Mutations in a minibinder designed against ribonuclease P protein

The target is the ribonuclease P protein component from Alphaproteobacteria.

Target sequence: MSKVKKLVGRLKKRSEFINVTANGKKWVTHGFILVANAQREKSKPDLEYLPRVGFTATKKIGNSVVRNKAKRILRAISQEVLTSSNTPAWDYVIIARKTLTTSNYEDLKKDFRWAIKKLEAKIV

Starting binder sequence: MTPEDKEILSEIVDDLFDSFENGNYTLSDEEDRQFLKDFFRSNENESEKQKYEAYRKAFESGSEDSALDLMLFLYAFVIDDYDFDD

Predicted starting complex, target first:
Amino acid sequence: MSKVKKLVGRLKKRSEFINVTANGKKWVTHGFILVANAQREKSKPDLEYLPRVGFTATKKIGNSVVRNKAKRILRAISQEVLTSSNTPAWDYVIIARKTLTTSNYEDLKKDFRWAIKKLEAKIV
Amino acid sequence: MTPEDKEILSEIVDDLFDSFENGNYTLSDEEDRQFLKDFFRSNENESEKQKYEAYRKAFESGSEDSALDLMLFLYAFVIDDYDFDD
């Protein structure tokens, strides 16, 4: 029996990032902030049932090299976590914190799964 | 939004992130508070003005959740480091 993996979409427009960061519910972890919005842009009649993700980092975590490394780490953990069939099909924005690049990769994944569980309690 | 306003707002957001990471949930600089008041007062988008006022009022509670709500709302205006690698 093969595992079923969901596709994970990407937020591709500034307006999509803004909608999540301005209207979403959030959970803070040691290495990142997870923001999620269960409501999608209502102007589109075709519903997507895939989680979508966007990544960002503030200037204070470091220069562009540090920020790009942080986003790569977040992309990797999100791909592993959000492809699970149990993950809500929400729009997510993940914001790197200063501690991200010194954090244990497996701990980041555990924190991500925990954050999703906490957001489920806030949204549903 | 002018480039000057974006730069000032970006610095305020960075300061909020620093304060948040240090366990402080306040915006203590009066110049920053005055800037935000003026910026949103002149904002033509009524929905954004109303959201700012709601977040600002909640922020006065001093709680972690309220501080994060305001911080993320303001961050949405200054996001310039998207991951659009494709």

All structures and changes in binding are computed predictions for each variant, not measurements.

The first candidate mutates binder Phe20 to His and Leu72 to Tyr, and computed binding goes down sharply from the starting design, which serves as the reference until bettered. Phe20 originally lies against target Val28, and Leu72 against target Lys26 and Val35. The candidate cannot be placed reliably on the target. More polar rings may suit this largely hydrophobic patch poorly, but neither mutation can be singled out.

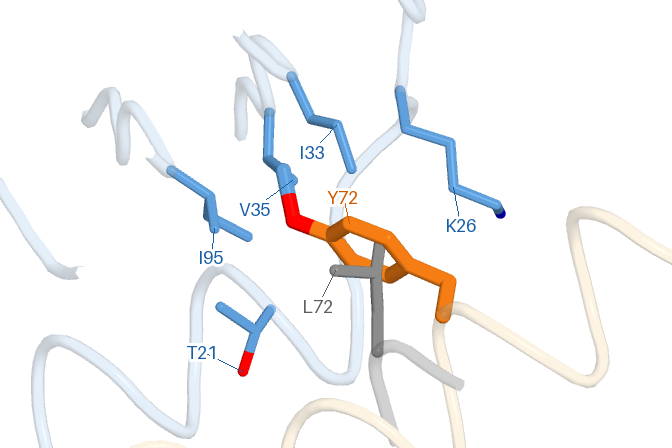
Binder Leu72 to Tyr near target Lys26, Ile33 and Val35, with the old side chain gray, the new one orange and target residues blue. The close-ups each come from a single predicted structure, whose polar contacts are dashed; the description keeps to bonds found in a majority of the models.

Mutating Ser10 to Tyr, Asp14 to Phe and Glu21 to Gln in the binder's first helix is predicted to be highly damaging. Ser10 and Asp14 only graze the target around Lys59, while Glu21 forms a salt bridge with target Arg97. No dependable binding mode emerges; removing two negative charges opposite a basic surface is a plausible cause.

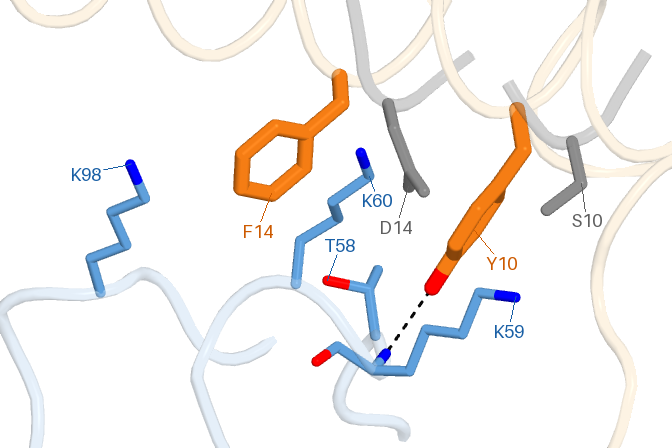
Binder Ser10 to Tyr and Asp14 to Phe beside target Thr58, Lys59 and Lys60.

Leu72 to Glu with Tyr82 to Gln is predicted to diminish binding greatly. In the reference, binder Tyr82 hydrogen bonds to target Arg14 and rests on target Phe17. The candidate's placement is uncertain, but losing that ring or putting a charge beside target Val35 could each be costly.

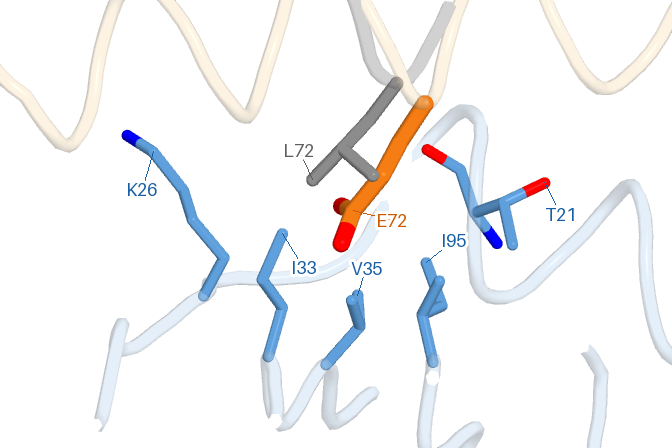
Binder Leu72 to Glu, overlaid on the reference pose, near target Lys26, Ile33 and Val35.

With Leu72 to Glu, Phe77 to Lys and Phe84 to Glu, computed binding goes down steeply. Three hydrophobic side chains become charged, including binder Phe84, which leaned on target Lys12. Lost nonpolar contact may be responsible, although the complex is too uncertain to show new contacts.

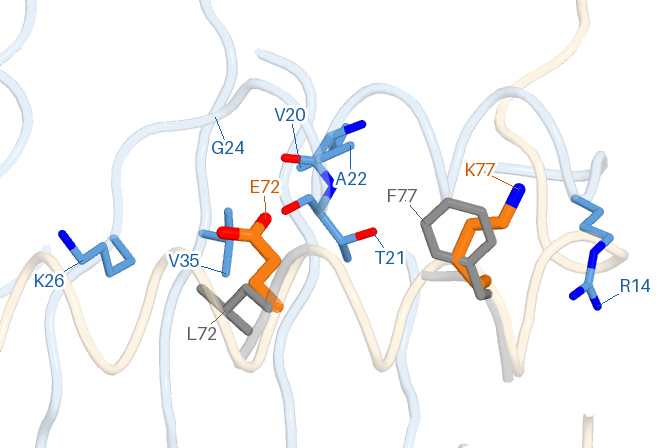
Binder Leu72 to Glu and Phe77 to Lys, overlaid on the reference pose, near target Arg14, Thr21 and Lys26.

The single mutation Tyr75 to His, in the binder's fourth helix, is predicted to boost binding greatly. Both rings hydrogen bond to target Thr56 and sit against Thr56, Thr58 and Ile95, so local contacts do not explain the gain. The smaller ring may let the binder settle closer, since its Phe20 now reaches target Ile33 and Arg97, and its Glu48 reaches target Ile18. This candidate becomes the reference.

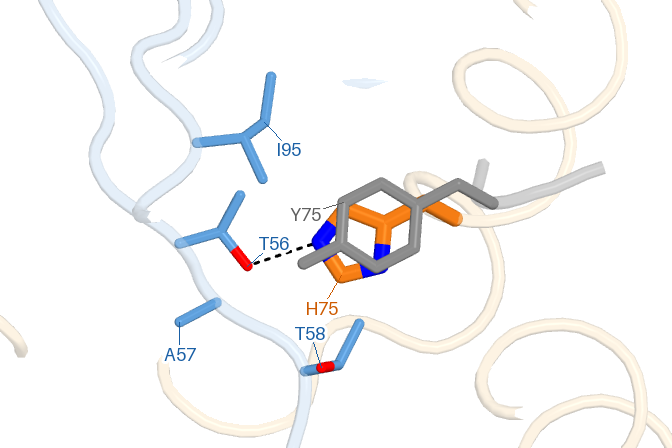
Binder Tyr75 to His among target Thr56, Ala57, Thr58 and Ile95.

Combining Asp15 to Asn, Phe77 to Val and Tyr82 to Met is predicted to be severely damaging. Binder Asn15 keeps only a hydrogen bond to target Lys60, where aspartate made a salt bridge. Val77 retains the backbone hydrogen bond to target Arg14 but no longer covers target Ile18. Met82 gains contact with target Arg14, apparently too little to compensate.

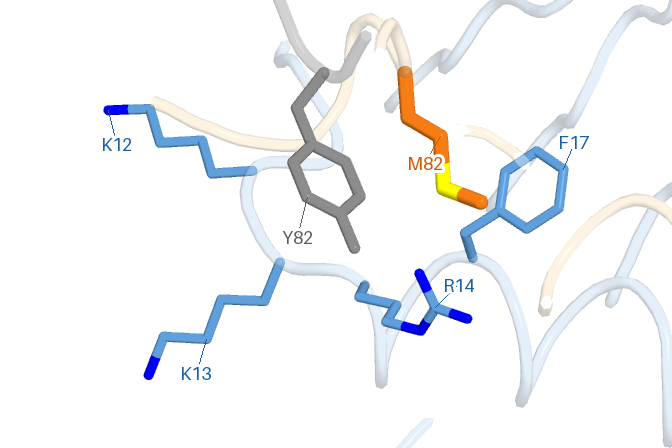
Binder Tyr82 to Met near target Lys12, Arg14 and Phe17.

Lys51 to Trp, Tyr55 to Trp and Asp80 to Pro are together predicted to be advantageous. Both tryptophans, in the third helix, stay against target Ala22, though hydrogen bonds to target Asn23 and the Ala22 backbone disappear. In the binder's tail, Pro80 meets target Arg67 where aspartate had no lasting partner, and Asp81 gains a salt bridge to target Arg14. Proline may steady the tail, but its contribution is not isolated. All three mutations enter the reference.

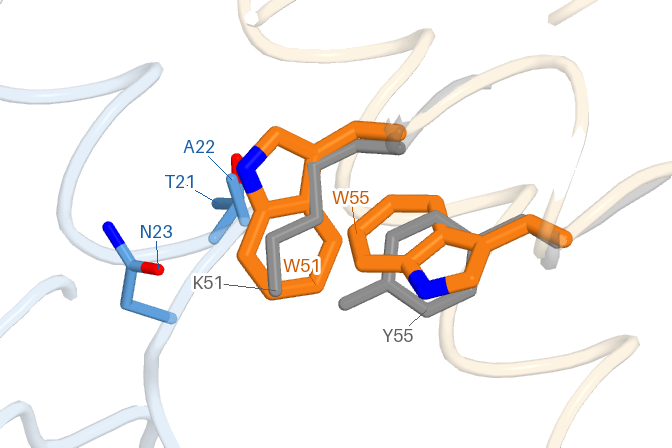
Binder Lys51 to Trp and Tyr55 to Trp beside target Thr21, Ala22 and Asn23.

A candidate carrying Asp18 to Asn, Leu68 to Ala and Asp69 to Glu is predicted to diminish binding. Binder Asn18 still touches target Lys60 but cannot form the former salt bridge. Ala68 remains against target Lys26, whereas Glu69 loses the salt bridge to that lysine, suggesting that side chain length matters as well as charge.

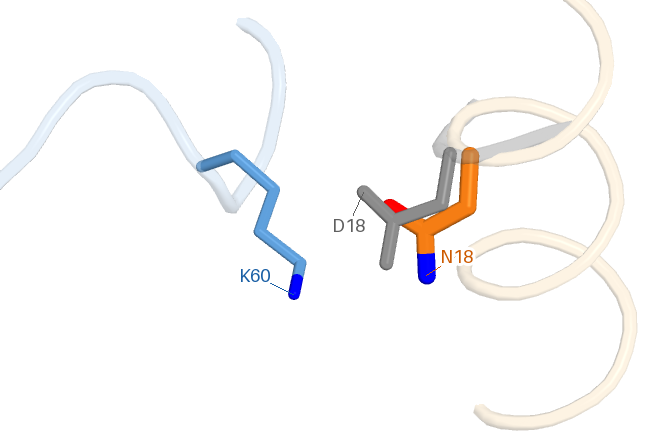
Binder Asp18 to Asn beside target Lys60.

When His75 is mutated to Leu, computed binding goes down substantially. Leucine contacts target Thr56 and Ile95 but gives up histidine's contact with target Thr58 and its hydrogen bond to the target Ala57 backbone. Since tyrosine also fares worse than histidine, this site seems to prefer a ring that is both compact and polar.

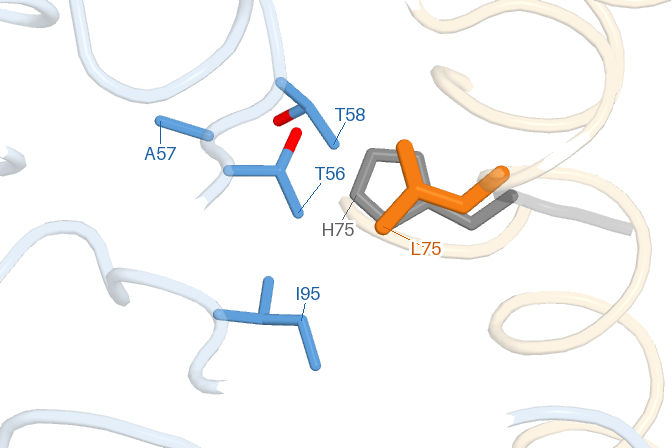
Binder His75 to Leu among target Thr56, Ala57, Thr58 and Ile95.

The set Phe73 to Val, Pro80 to Glu and Phe84 to Trp is predicted to be very damaging. Binder Val73 still reaches target Ala22, but Glu80 lets go of target Arg67. Phe84 nestled among target Lys12, Lys13, Arg14 and Phe17, whereas Trp84 merely brushes Lys12, perhaps because it is too bulky. Binder Asp81 also loses its salt bridge, consistent with a loosened tail.

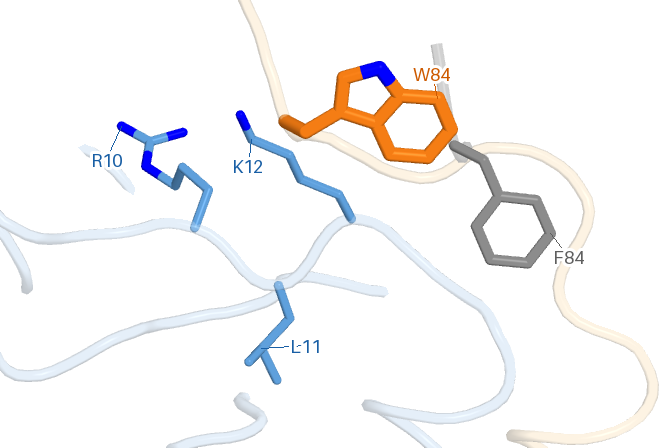
Binder Phe84 to Trp near target Arg10, Leu11 and Lys12, with the old binder overlaid on the new pose.

Pairing Glu21 to Ala with Phe73 to Tyr is predicted to diminish binding markedly. Alanine removes the salt bridge to target Arg97, and neighboring binder Phe20 loses target Ile33 and Arg97. The ring at position 73 shifts from target Ala22 to Ile18, possibly to accommodate its new hydroxyl.

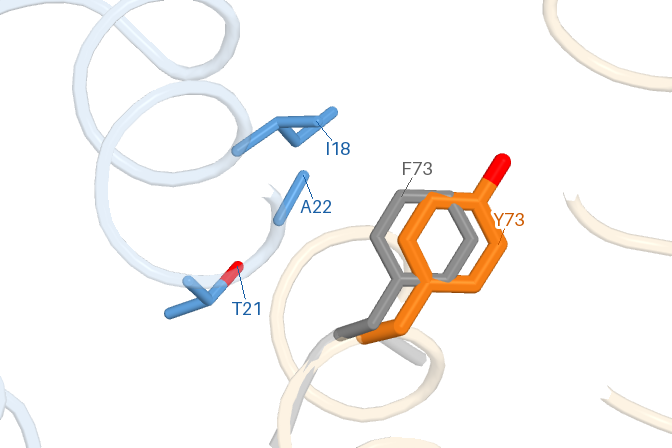
Binder Phe73 to Tyr near target Ile18, Thr21 and Ala22.

For Met71 to Lys, Leu72 to Asp and Ile79 to Lys, computed binding goes far down. In the reference, binder Leu72 contacts target Thr21, Lys26 and Ile33, while Ile79 lies on target Phe17 and Thr56. No trustworthy arrangement is found, possibly because burying charges at these sites would strip them of water.

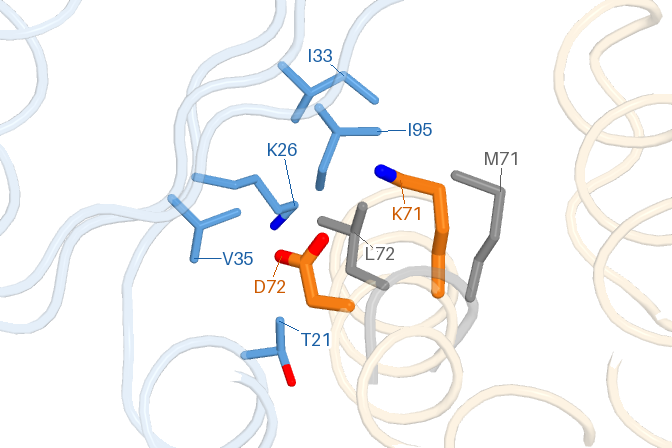
Binder Met71 to Lys and Leu72 to Asp, overlaid on the reference pose, near target Lys26, Ile33 and Val35.

Changing Ile79 to Val, Tyr82 to Phe and Asp86 to Tyr is predicted to be strongly damaging. Binder position 79 loses its contact with target Phe17 and its backbone hydrogen bond to target Arg14, while Phe82 moves onto those residues. Tyr86 forfeits a salt bridge to target Lys71 and a backbone hydrogen bond to target Arg10. The cost may lie in this broad rearrangement of the tail.

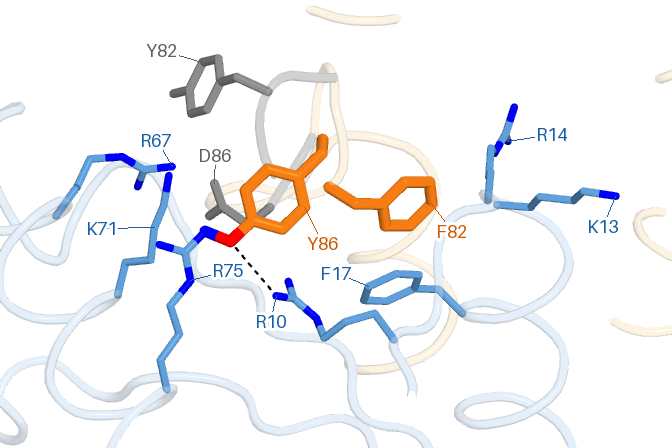
Binder Tyr82 to Phe and Asp86 to Tyr near target Arg14, Phe17, Lys71 and Arg75.

With Glu48 to Leu, Leu72 to Phe and Tyr82 to Lys, computed binding goes down heavily. Binder positions 48 and 82 lose only marginal contacts, and Phe72 trades target Thr21 for Ile95. These changes do not clearly explain so large a drop, though the ring may crowd its site and the lysine may be repelled by target Arg67 and Lys71.

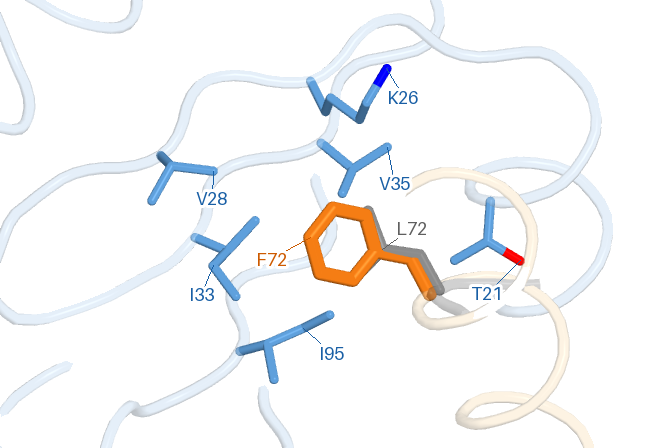
Binder Leu72 to Phe among target Thr21, Lys26, Ile33 and Ile95.

Trp51 to Arg together with Asp85 to Glu is predicted to boost binding. Where tryptophan simply rested on target Ala22, binder Arg51 donates a hydrogen bond to its backbone. Position 85 has no persistent target contact before or after, making arginine the likelier, though unproven, contributor. Both mutations are carried into the reference.

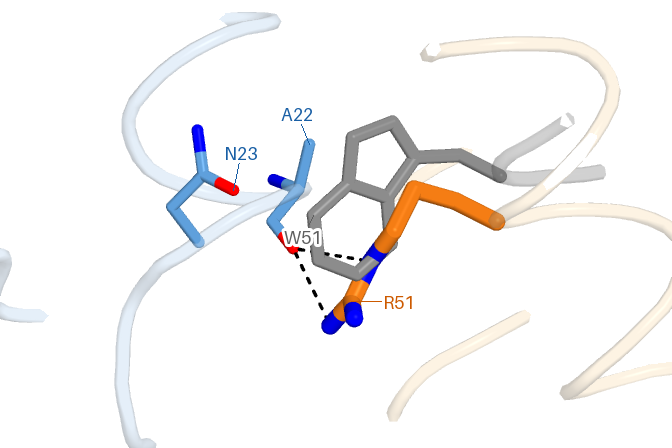
Binder Trp51 to Arg beside target Ala22 and Asn23.

On its own, Ile79 to Val is predicted to be tolerated, with essentially no change. Valine preserves the backbone hydrogen bond to target Arg14 and the contacts with target Phe17 and Thr56. The earlier loss involving Val79 therefore probably depended on its companion mutations. The reference keeps isoleucine.

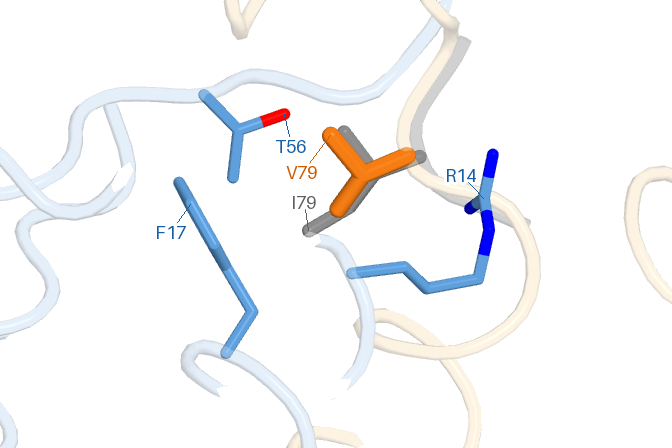
Binder Ile79 to Val near target Arg14, Phe17 and Thr56.

Mutating binder Phe17 to Met, Leu72 to Ser and Asp86 to Gln is predicted to diminish binding severely. Met17 keeps target Thr58 but loses Ile95, and Ser72 keeps target Lys26 but loses Ile33. Asp86 has no stable partner in this reference, so thinner coverage of the target's hydrophobic strands is the more likely explanation.

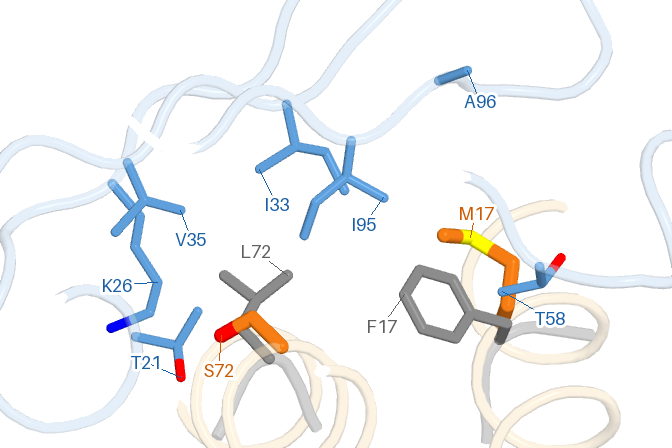
Binder Phe17 to Met and Leu72 to Ser near target Lys26, Ile33, Thr58 and Ile95.

Phe77 to Leu with Asp81 to Ser is predicted to be damaging. Binder Leu77 maintains both the contact with target Ile18 and the backbone hydrogen bond to target Arg14. Ser81 loses the salt bridge to that arginine, which points tentatively to the missing charge.

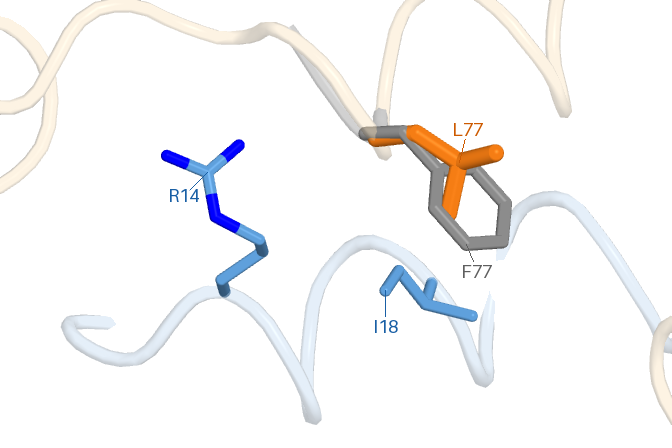
Binder Phe77 to Leu beside target Arg14 and Ile18.

The best design overall carries Lys51 to Arg, Tyr55 to Trp, Tyr75 to His, Asp80 to Pro and Asp85 to Glu. Its interface is confidently modelled, and its predicted binding is far better than that of the starting design.

Final binder sequence: MTPEDKEILSEIVDDLFDSFENGNYTLSDEEDRQFLKDFFRSNENESEKQRYEAWRKAFESGSEDSALDLMLFLHAFVIPDYDFED

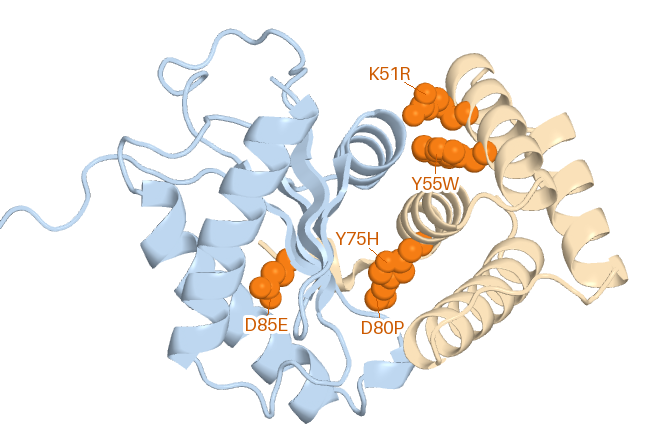
The final complex, with the target pale blue, the binder pale orange and side chains that differ from the start as orange spheres.

The predictions favor a binder that covers the target's strands, around Val28, Ile33 and Ile95, with hydrophobic residues such as its own Phe17, Phe20 and Leu72. Every candidate with a charged, aromatic or small polar replacement for Leu72 fares much worse, although each has other mutations too. The clearest single preference is for histidine over tyrosine or leucine at binder position 75. Near target Ala22, the favored combination is a hydrogen bond donor at binder position 51 with aromatic rings at 55 and 73.

Around target Arg14, Phe17 and Ile18, the predictions favor backbone hydrogen bonds to the arginine and nonpolar binder side chains: Phe77, isoleucine or valine at 79, and Phe84, with Pro80 nearby against target Arg67. The target's basic residues call for acidic partners, with binder Asp18 facing target Lys60, Glu21 facing Arg97, Asp65 and Asp69 facing Lys26, Asp81 facing Arg14, and Asp83 facing Arg67 and Lys71. On these predictions, the main changes to avoid are neutralizing those acids and introducing charges at the hydrophobic contacts.